Engineer: A loop tryptophan stands out at this site on the target, a cyanophage baseplate Pam3 plug gp18 domain-containing protein from Eikenella. The binder is a nanobody, numbered sequentially rather than by an antibody scheme.

The target sequence: MEAVKIPFSDQNDFVVEAELDEMTCFLHLAWNDDEAMWTLSLENAENDVILSGIRLVSDWPLLGRFRHLAVPKGELVAVSLDGQPIGRQSFADGSAELVYLPAQTT

The starting nanobody: EVQLVESGGGLVQPGGSLTLSCAASGFTVDDSMMAWYRQAPGKKRELVAGILAEVYLYYMDSVKGRFTISRDNAKNSVYLQMNSLRAEDTAVYYCAAKDRERGDETYWGQGTLVTVSS

Computed backbone of the complex, before any changes:
Amino acid sequence: MEAVKIPFSDQNDFVVEAELDEMTCFLHLAWNDDEAMWTLSLENAENDVILSGIRLVSDWPLLGRFRHLAVPKGELVAVSLDGQPIGRQSFADGSAELVYLPAQTT
Amino acid sequence: EVQLVESGGGLVQPGGSLTLSCAASGFTVDDSMMAWYRQAPGKKRELVAGILAEVYLYYMDSVKGRFTISRDNAKNSVYLQMNSLRAEDTAVYYCAAKDRERGDETYWGQGTLVTVSS
């Protein structure tokens, strides 16, 4: 399966609907001005909250530490394409991407 | 203290090959996001390749099929094998690491220059 790029809106708070490993998810993305960082919340198709307000740390497996919850089986990574910290405009100006890597069966 | 030391850069003709090495100390490479970035004069730094534990290998489109990132946990090192080099690959190449415990902080090596010229 191919990597999936999660589209970002140029808004401080928005929701993206995405199918991640055949699971429909709602990704809530919010910029926290005080902490100068994005946060991610994840809901399933029934709008049950699976993850709430986790830090969108760049170049890091965002779902890996939450495997005990009903998260998609793949991995979500905020990729810094220029090696700089991810700021408010980084996804909008193309210097970062939020990417889902589908699960591989082993 | 975290340190990253790159080596292996040099002058090579188009179509040639080089292997870059990044020796890490102060952390273990298998616990970290490891990446190679490059920056040509007058251009923005760009991610070339990344390796993240057992879950992720990334390559920028222009290097897919030509470059290979790899990791040797016993030597605590990361490598970039560069084949079929082109003039546009000329840049300073940087090894980078993100420490899992620190989140947002990226550690950088000093850089190693790769020049691809006829």

Analyst: All the structures and binding outcomes here are computed, and none is measured. In the starting model, the binder's CDR3 meets the target loop around that tryptophan, Trp60. CDR1 touches target Asp59, CDR2 reaches target Pro61 and Leu101, and the framework lies along target Ser80 to Gly83.

Engineer: Were the binder to carry p.Met33Asn in CDR1, how would it fare?

Analyst: Likely on par with the start, which remains the current lead. Methionine rests against target Asp59, whereas asparagine hydrogen-bonds to its backbone. Binder Leu52 and Lys98 lose their packing with target Pro61 and Trp60, respectively, perhaps offsetting the new bond.

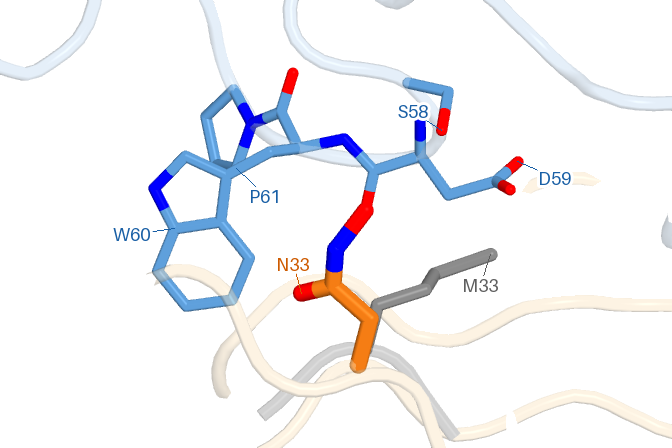
The p.Met33Asn mutation, with the old side chain gray, the new one orange, and target Ser58, Asp59, Trp60 and Pro61 blue. Here and below, any dashes link polar atoms that lie close in one sampled model; the text goes by what most predictions agree on, which may be fewer bonds.

Engineer: Does p.Met33Tyr improve binding, or is it a liability?

Analyst: It improves predicted binding and becomes the current lead. Tyrosine also lies against target Asp59, and its broad ring may cover the loop better. Elsewhere, binder Arg45 gains a hydrogen bond to the target's Asp82 backbone, while binder Lys98 leaves target Trp60.

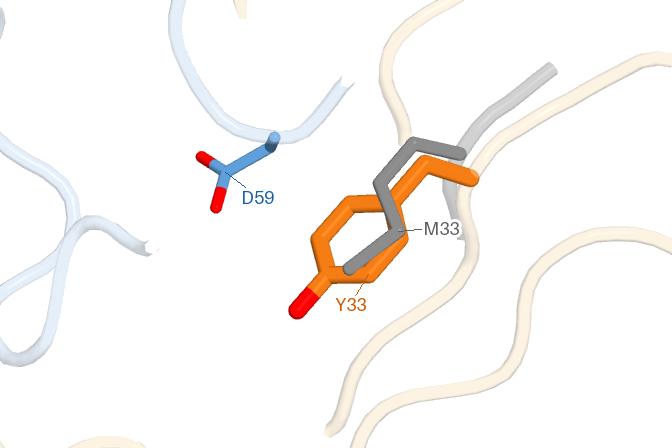
The p.Met33Tyr mutation with target Asp59.

Engineer: Does a variant with p.Tyr58Lys in CDR2, plus p.Lys98Asn and p.Asp104Gln in CDR3, retain, exceed or fall short of the current lead's binding?

Analyst: It is predicted to fall short. Binder position 58 trades packing against target Leu81 for a salt bridge with target Glu97. Asn98 keeps lysine's hydrogen bond to the target's Ser58 backbone, but loses that serine's side chain and neighbouring Asp59. Gln104 drops aspartate's bond to the same serine. Any of these losses could be responsible.

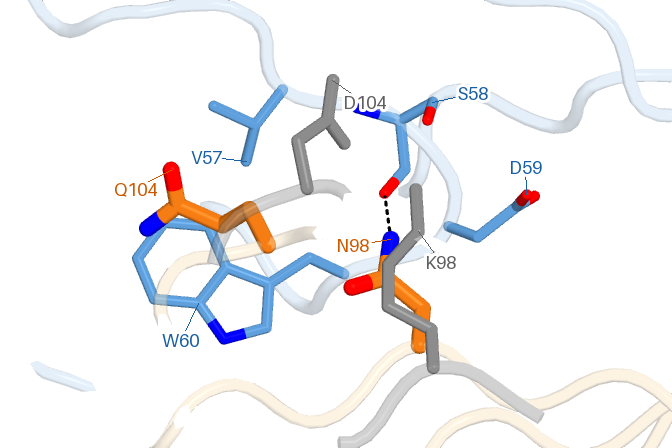
The p.Lys98Asn and p.Asp104Gln mutations with target Val57 through Trp60.

Engineer: What does p.Gly103Pro in CDR3 do to binding?

Analyst: It leaves predicted binding about unchanged. Glycine has no stable partner, while proline meets target Trp60. Binder Lys98 also regains that ring, and binder Asp104 forms a salt bridge with target Arg55. The contacts don't explain why this brings no benefit.

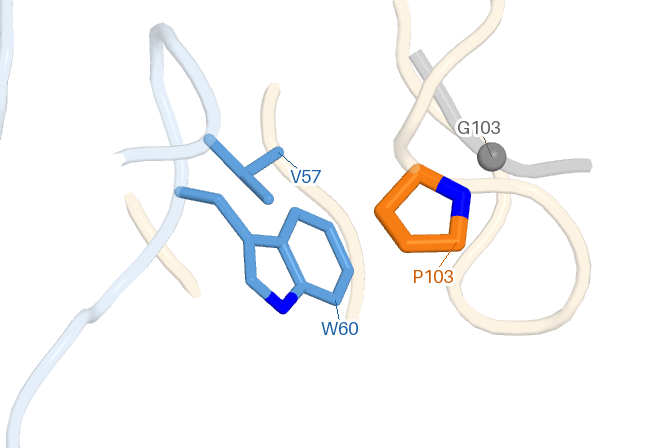
The p.Gly103Pro mutation with target Val57 and Trp60.

Engineer: How would the binder fare with p.Asp31Ser, p.Tyr56Arg and p.Asp99Asn, one in each CDR?

Analyst: Likely level with the current lead. Positions 31 and 99 only graze target Trp60, before and after. Arginine gives up tyrosine's contact with target Leu101, but the pose shifts and binder Leu57 settles against target Val77 and Leu101, possibly compensating.

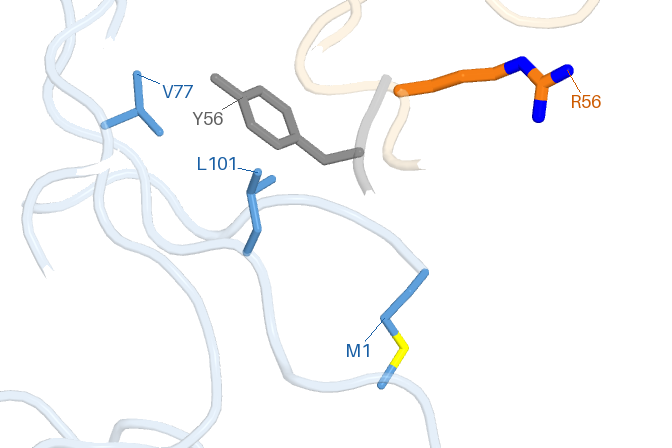
The p.Tyr56Arg mutation with target Met1, Val77 and Leu101.

Engineer: Is p.Tyr58Gln alone an improvement or a liability?

Analyst: A predicted liability. The binder's tyrosine leans on target Leu81, whereas glutamine only skims target Val79 and Glu97. A flexible polar amide is probably a poor substitute for the ring beside this largely hydrophobic surface.

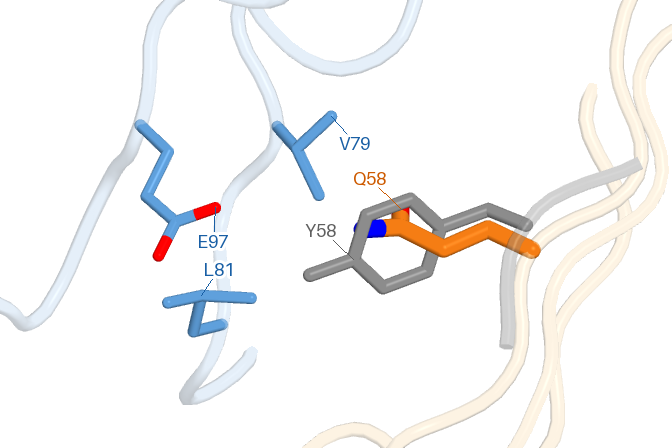
The p.Tyr58Gln mutation with target Val79, Leu81 and Glu97.

Engineer: Does combining p.Asp31Ile, p.Lys98Ser and p.Asp104Leu match, beat or trail the current lead?

Analyst: It trails in the predictions. Binder Lys98 and Asp104 both hydrogen-bond to target Ser58, and their replacements merely brush target Asp59 and Val57, respectively. Position 31 loses its faint touch on target Trp60. The missing hydrogen bonds are a plausible cause, though this round isolates no mutation.

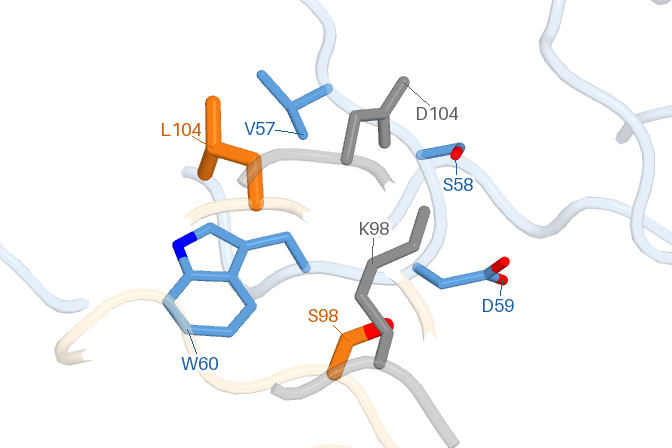
The p.Lys98Ser and p.Asp104Leu mutations with target Val57 through Trp60.

Engineer: What is the effect of p.Arg100Ile in CDR3?

Analyst: Computed binding stays about the same. Both side chains lie against target Trp60, suggesting that this contact needs hydrocarbon surface more than charge. Binder Tyr58 adds a hydrogen bond to target Glu97 and packing with target Val99, without a clear gain.

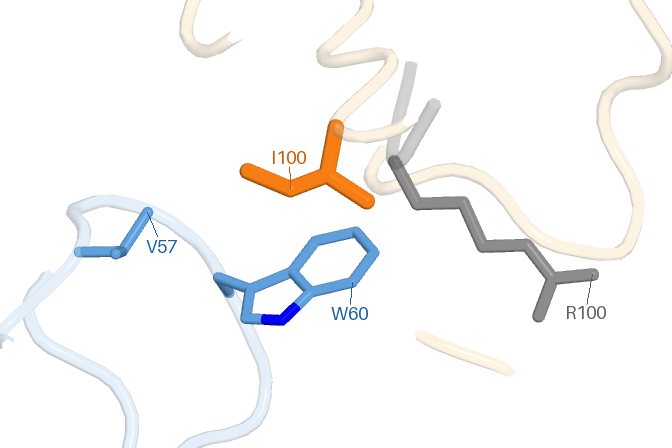
The p.Arg100Ile mutation with target Val57 and Trp60.

Engineer: Were CDR2 to carry p.Leu57Lys, how would the binder compare?

Analyst: Likely on par. Leucine has no lasting target contact in the current lead, and lysine scarcely reaches target Leu101, so there seems little to disturb. Binder Tyr56 picks up target Gly74, and binder Tyr58 picks up target Leu101.

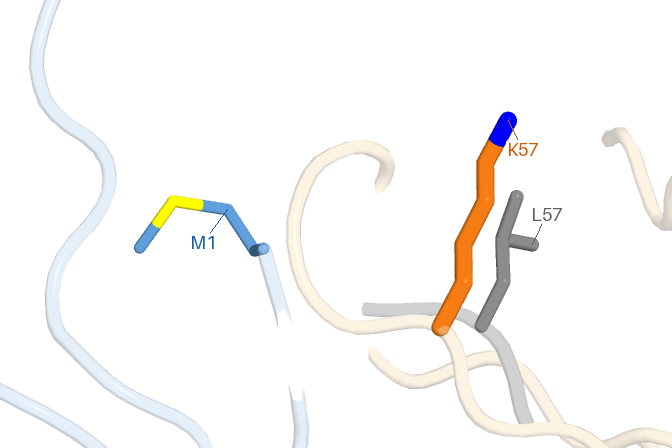
The p.Leu57Lys mutation with target Met1.

Engineer: Do p.Tyr56Val, p.Tyr58Phe and p.Lys98Asp together help or hurt?

Analyst: They hurt predicted binding. The three positions lose their target partners: Leu101, Leu81, and Ser58 with Asp59, respectively. The pose shifts, bringing binder Leu57 onto target Val77 and Leu101. Aspartate cannot donate lysine's hydrogen bonds and may repel target Asp59, but the other mutations could share the blame.

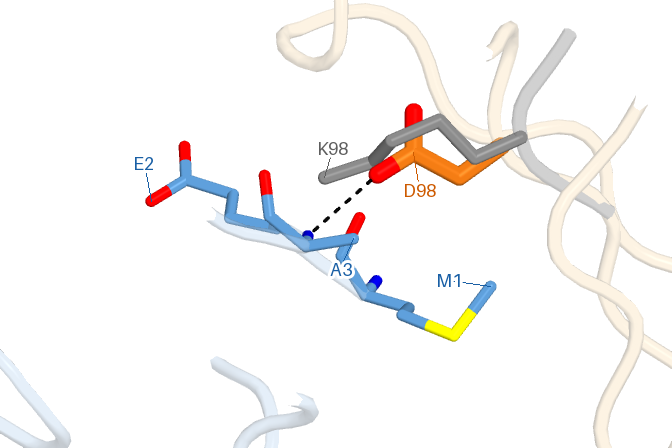
The p.Lys98Asp mutation, with the old binder laid onto the new pose, and target Met1, Glu2 and Ala3.

Engineer: Does p.Asp104Tyr retain, exceed or fall short of the current lead's binding?

Analyst: It is expected to retain it. Aspartate's hydrogen bond to target Ser58 gives way to ring packing against target Val57 and Trp60, and binder Lys98 regains the tryptophan. One kind of contact apparently substitutes for the other.

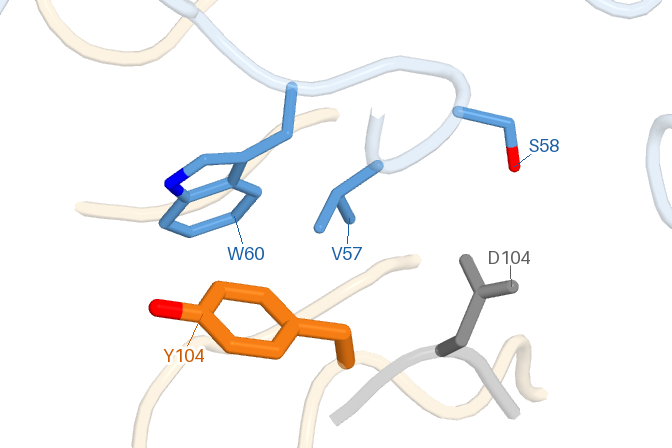
The p.Asp104Tyr mutation with target Val57, Ser58 and Trp60.

Engineer: What does p.Tyr56Ile do?

Analyst: It leaves modelled binding essentially unchanged. The smaller isoleucine keeps only a trace of tyrosine's contact with target Leu101, while binder Leu57 gains target Val77. Again, a neighbour may take up the slack.

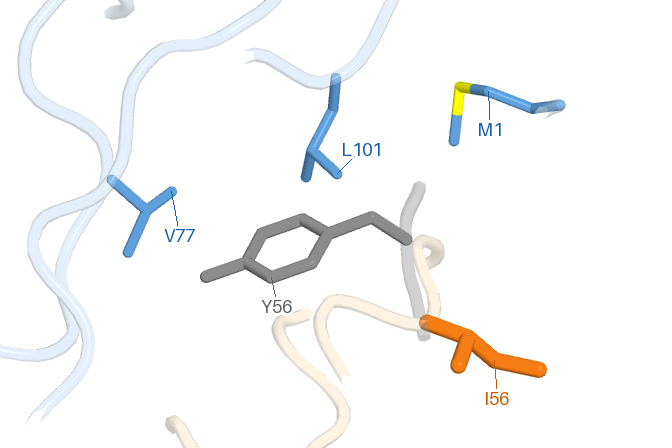
The p.Tyr56Ile mutation with target Met1, Val77 and Leu101.

Engineer: How would the binder fare with p.Glu54Asp in CDR2, plus p.Asp99Thr and p.Gly103Ile in CDR3?

Analyst: Likely better, and all three join Tyr33 in the current lead. Position 54 still has no stable partner, and 99 still grazes target Trp60. Unlike glycine, Ile103 nestles against target Val57 and Trp60. Binder Lys98 gains that tryptophan but loses its bond to the target's Ser58 side chain, and binder Asp104 gains a salt bridge to target Arg55. Isoleucine's branched hydrocarbon may cover this patch better than proline does, but its contribution isn't isolated.

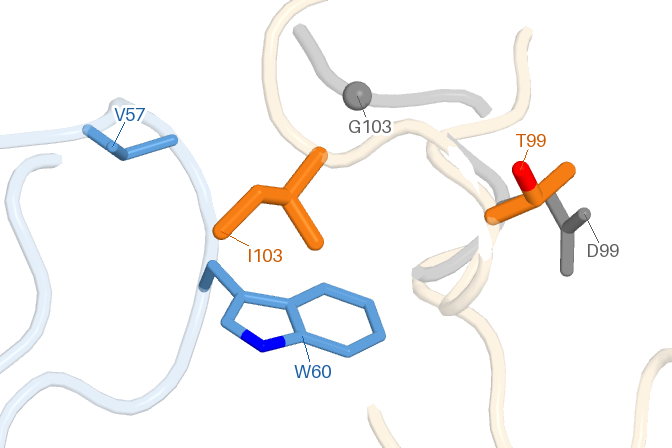
The p.Gly103Ile and p.Asp99Thr mutations with target Val57 and Trp60.

Engineer: Does p.Tyr56Gly improve binding, or is it a liability?

Analyst: Neither; it is predicted to be neutral. Removing the ring sacrifices packing against target Val79 and most contact with target Leu101. Hydrogen bonds appear from binder Tyr58 to target Glu97 and from binder Lys98 to target Ser58, which may balance the loss.

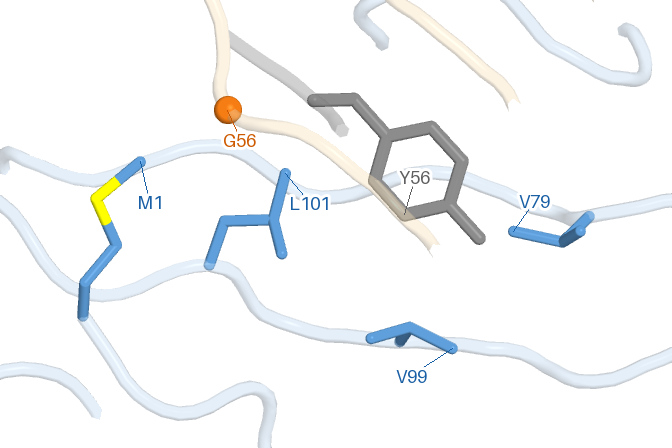
The p.Tyr56Gly mutation with target Met1, Val79, Val99 and Leu101.

Engineer: Does p.Ser32Val in CDR1, with p.Tyr56Phe and p.Tyr58Gly, match, exceed or fall short of the current lead?

Analyst: Its computed binding falls short. Position 32 stays at the fringe of target Trp60. Phe56 loses target Val79 and Leu101, and Gly58 loses target Leu81, although binder Lys98 recovers its bond to target Ser58. Since position 56 tolerates even glycine, the missing side chain at 58 is the likelier cause.

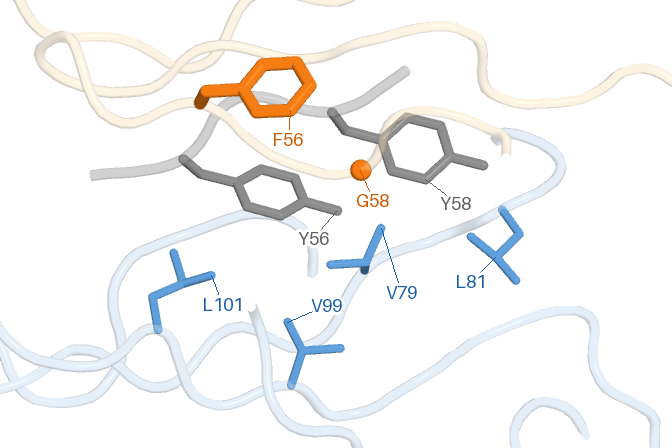
The p.Tyr56Phe and p.Tyr58Gly mutations with target Val79, Leu81, Val99 and Leu101.

Engineer: What does p.Leu52Glu in CDR2 do to binding?

Analyst: It impairs predicted binding. Leucine sits against both Trp60 and Pro61 of the target, while glutamate keeps only the proline. A carboxylate probably suits these nonpolar rings poorly, especially with target Asp59 nearby.

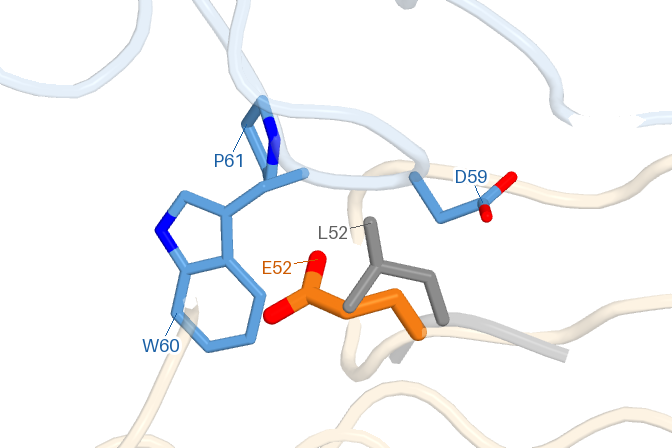
The p.Leu52Glu mutation with target Asp59, Trp60 and Pro61.

Engineer: Were the binder to carry p.Val55Gly in CDR2, how would it fare?

Analyst: Likely far better, making it the current lead. Valine presses against target Glu75, whereas glycine only brushes target Gln104. The pose shifts: binder Leu52 moves from target Pro61 to Val77, and binder Ala53 settles onto target Trp60 and Pro61. Glycine's small size and backbone freedom may let its neighbours fit more closely.

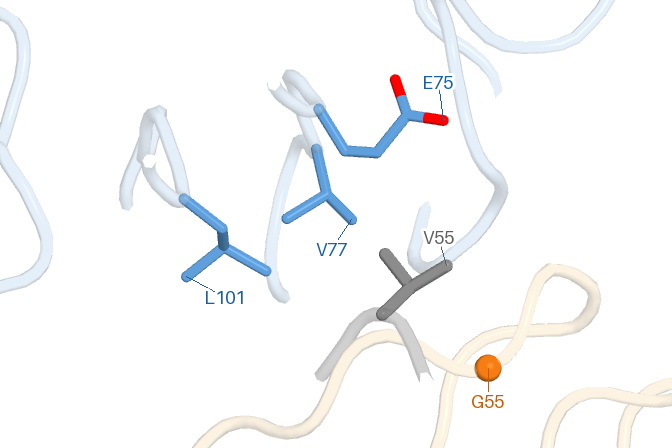
The p.Val55Gly mutation with target Glu75, Val77 and Leu101.

Engineer: Is p.Leu52Met a help or a liability?

Analyst: Neither, in the predictions. Methionine rests against target Val77 just as leucine does. Unlike glutamate, it preserves the hydrophobic character this position seems to prefer.

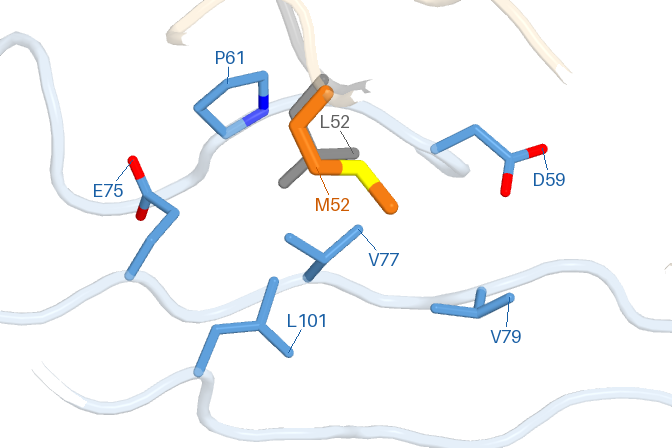
The p.Leu52Met mutation with target Asp59, Pro61, Glu75, Val77, Val79 and Leu101.

Engineer: Does p.Tyr58Ile retain, exceed or fall short of the current lead's binding?

Analyst: It is predicted to retain it. In this pose, tyrosine covers target Val79 and Val99 and hydrogen-bonds to target Glu97. Isoleucine makes only glancing contact with target Val77, Val79 and Leu101, so the contacts don't explain the tie. Hydrophobic bulk may suffice, or the shifted pose may depend less on this position.

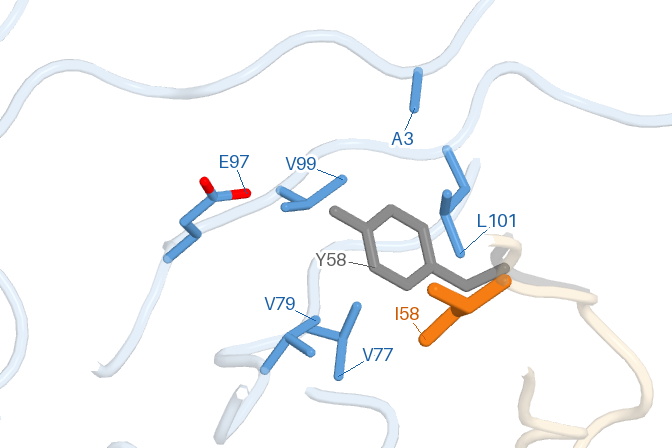
The p.Tyr58Ile mutation with target Ala3, Val77, Val79, Glu97, Val99 and Leu101.

Engineer: Which design ranks best overall?

Analyst: The one carrying p.Met33Tyr, p.Glu54Asp, p.Val55Gly, p.Asp99Thr and p.Gly103Ile. It is predicted to bind far better than the start, with a confidently modelled interface.

Its sequence: EVQLVESGGGLVQPGGSLTLSCAASGFTVDDSYMAWYRQAPGKKRELVAGILADGYLYYMDSVKGRFTISRDNAKNSVYLQMNSLRAEDTAVYYCAAKTRERIDETYWGQGTLVTVSS

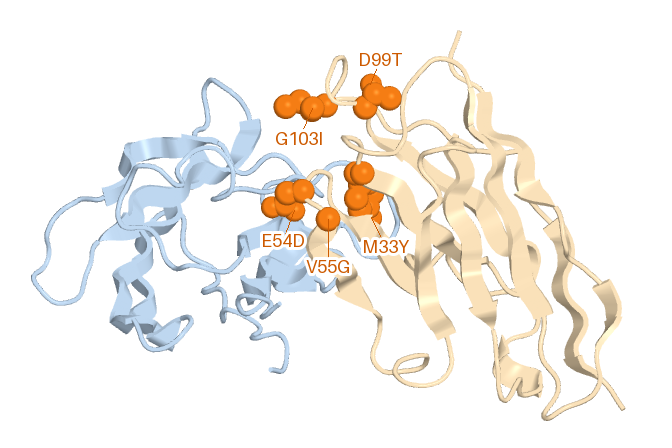
The whole final complex, with the target pale blue, the binder pale orange, and side chains that differ from the start as orange spheres.

Engineer: What does this target want from a binder?

Analyst: The predictions favor nonpolar cover around target Trp60, supplied by binder Tyr33, Ala53 and Ile103 and the long side chains of Lys98 and Arg100. Tyr33 helps on its own, while Ile103 is supported only as part of a trio. Lys98 also hydrogen-bonds to target Ser58, and every variant replacing it ranks worse, though always alongside other mutations.

On the target's strands, they favor a hydrophobic residue at binder 52, facing target Val77, and tyrosine at binder 58, facing target Val79 and Val99, with isoleucine tolerated there in the final pose. Glycine at binder 55 gives the largest predicted gain, apparently by letting CDR2 reseat. Framework Tyr37, Leu47, Met60 and Trp108 hold target Ser80 to Gly83, although no round varies them. Binder positions 56, 57, 100 and 104 each accept quite different side chains.

The predictions argue against glutamate at binder 52, polar or tiny replacements for the ring at 58, restoring valine at 55, and giving up the lysine at 98.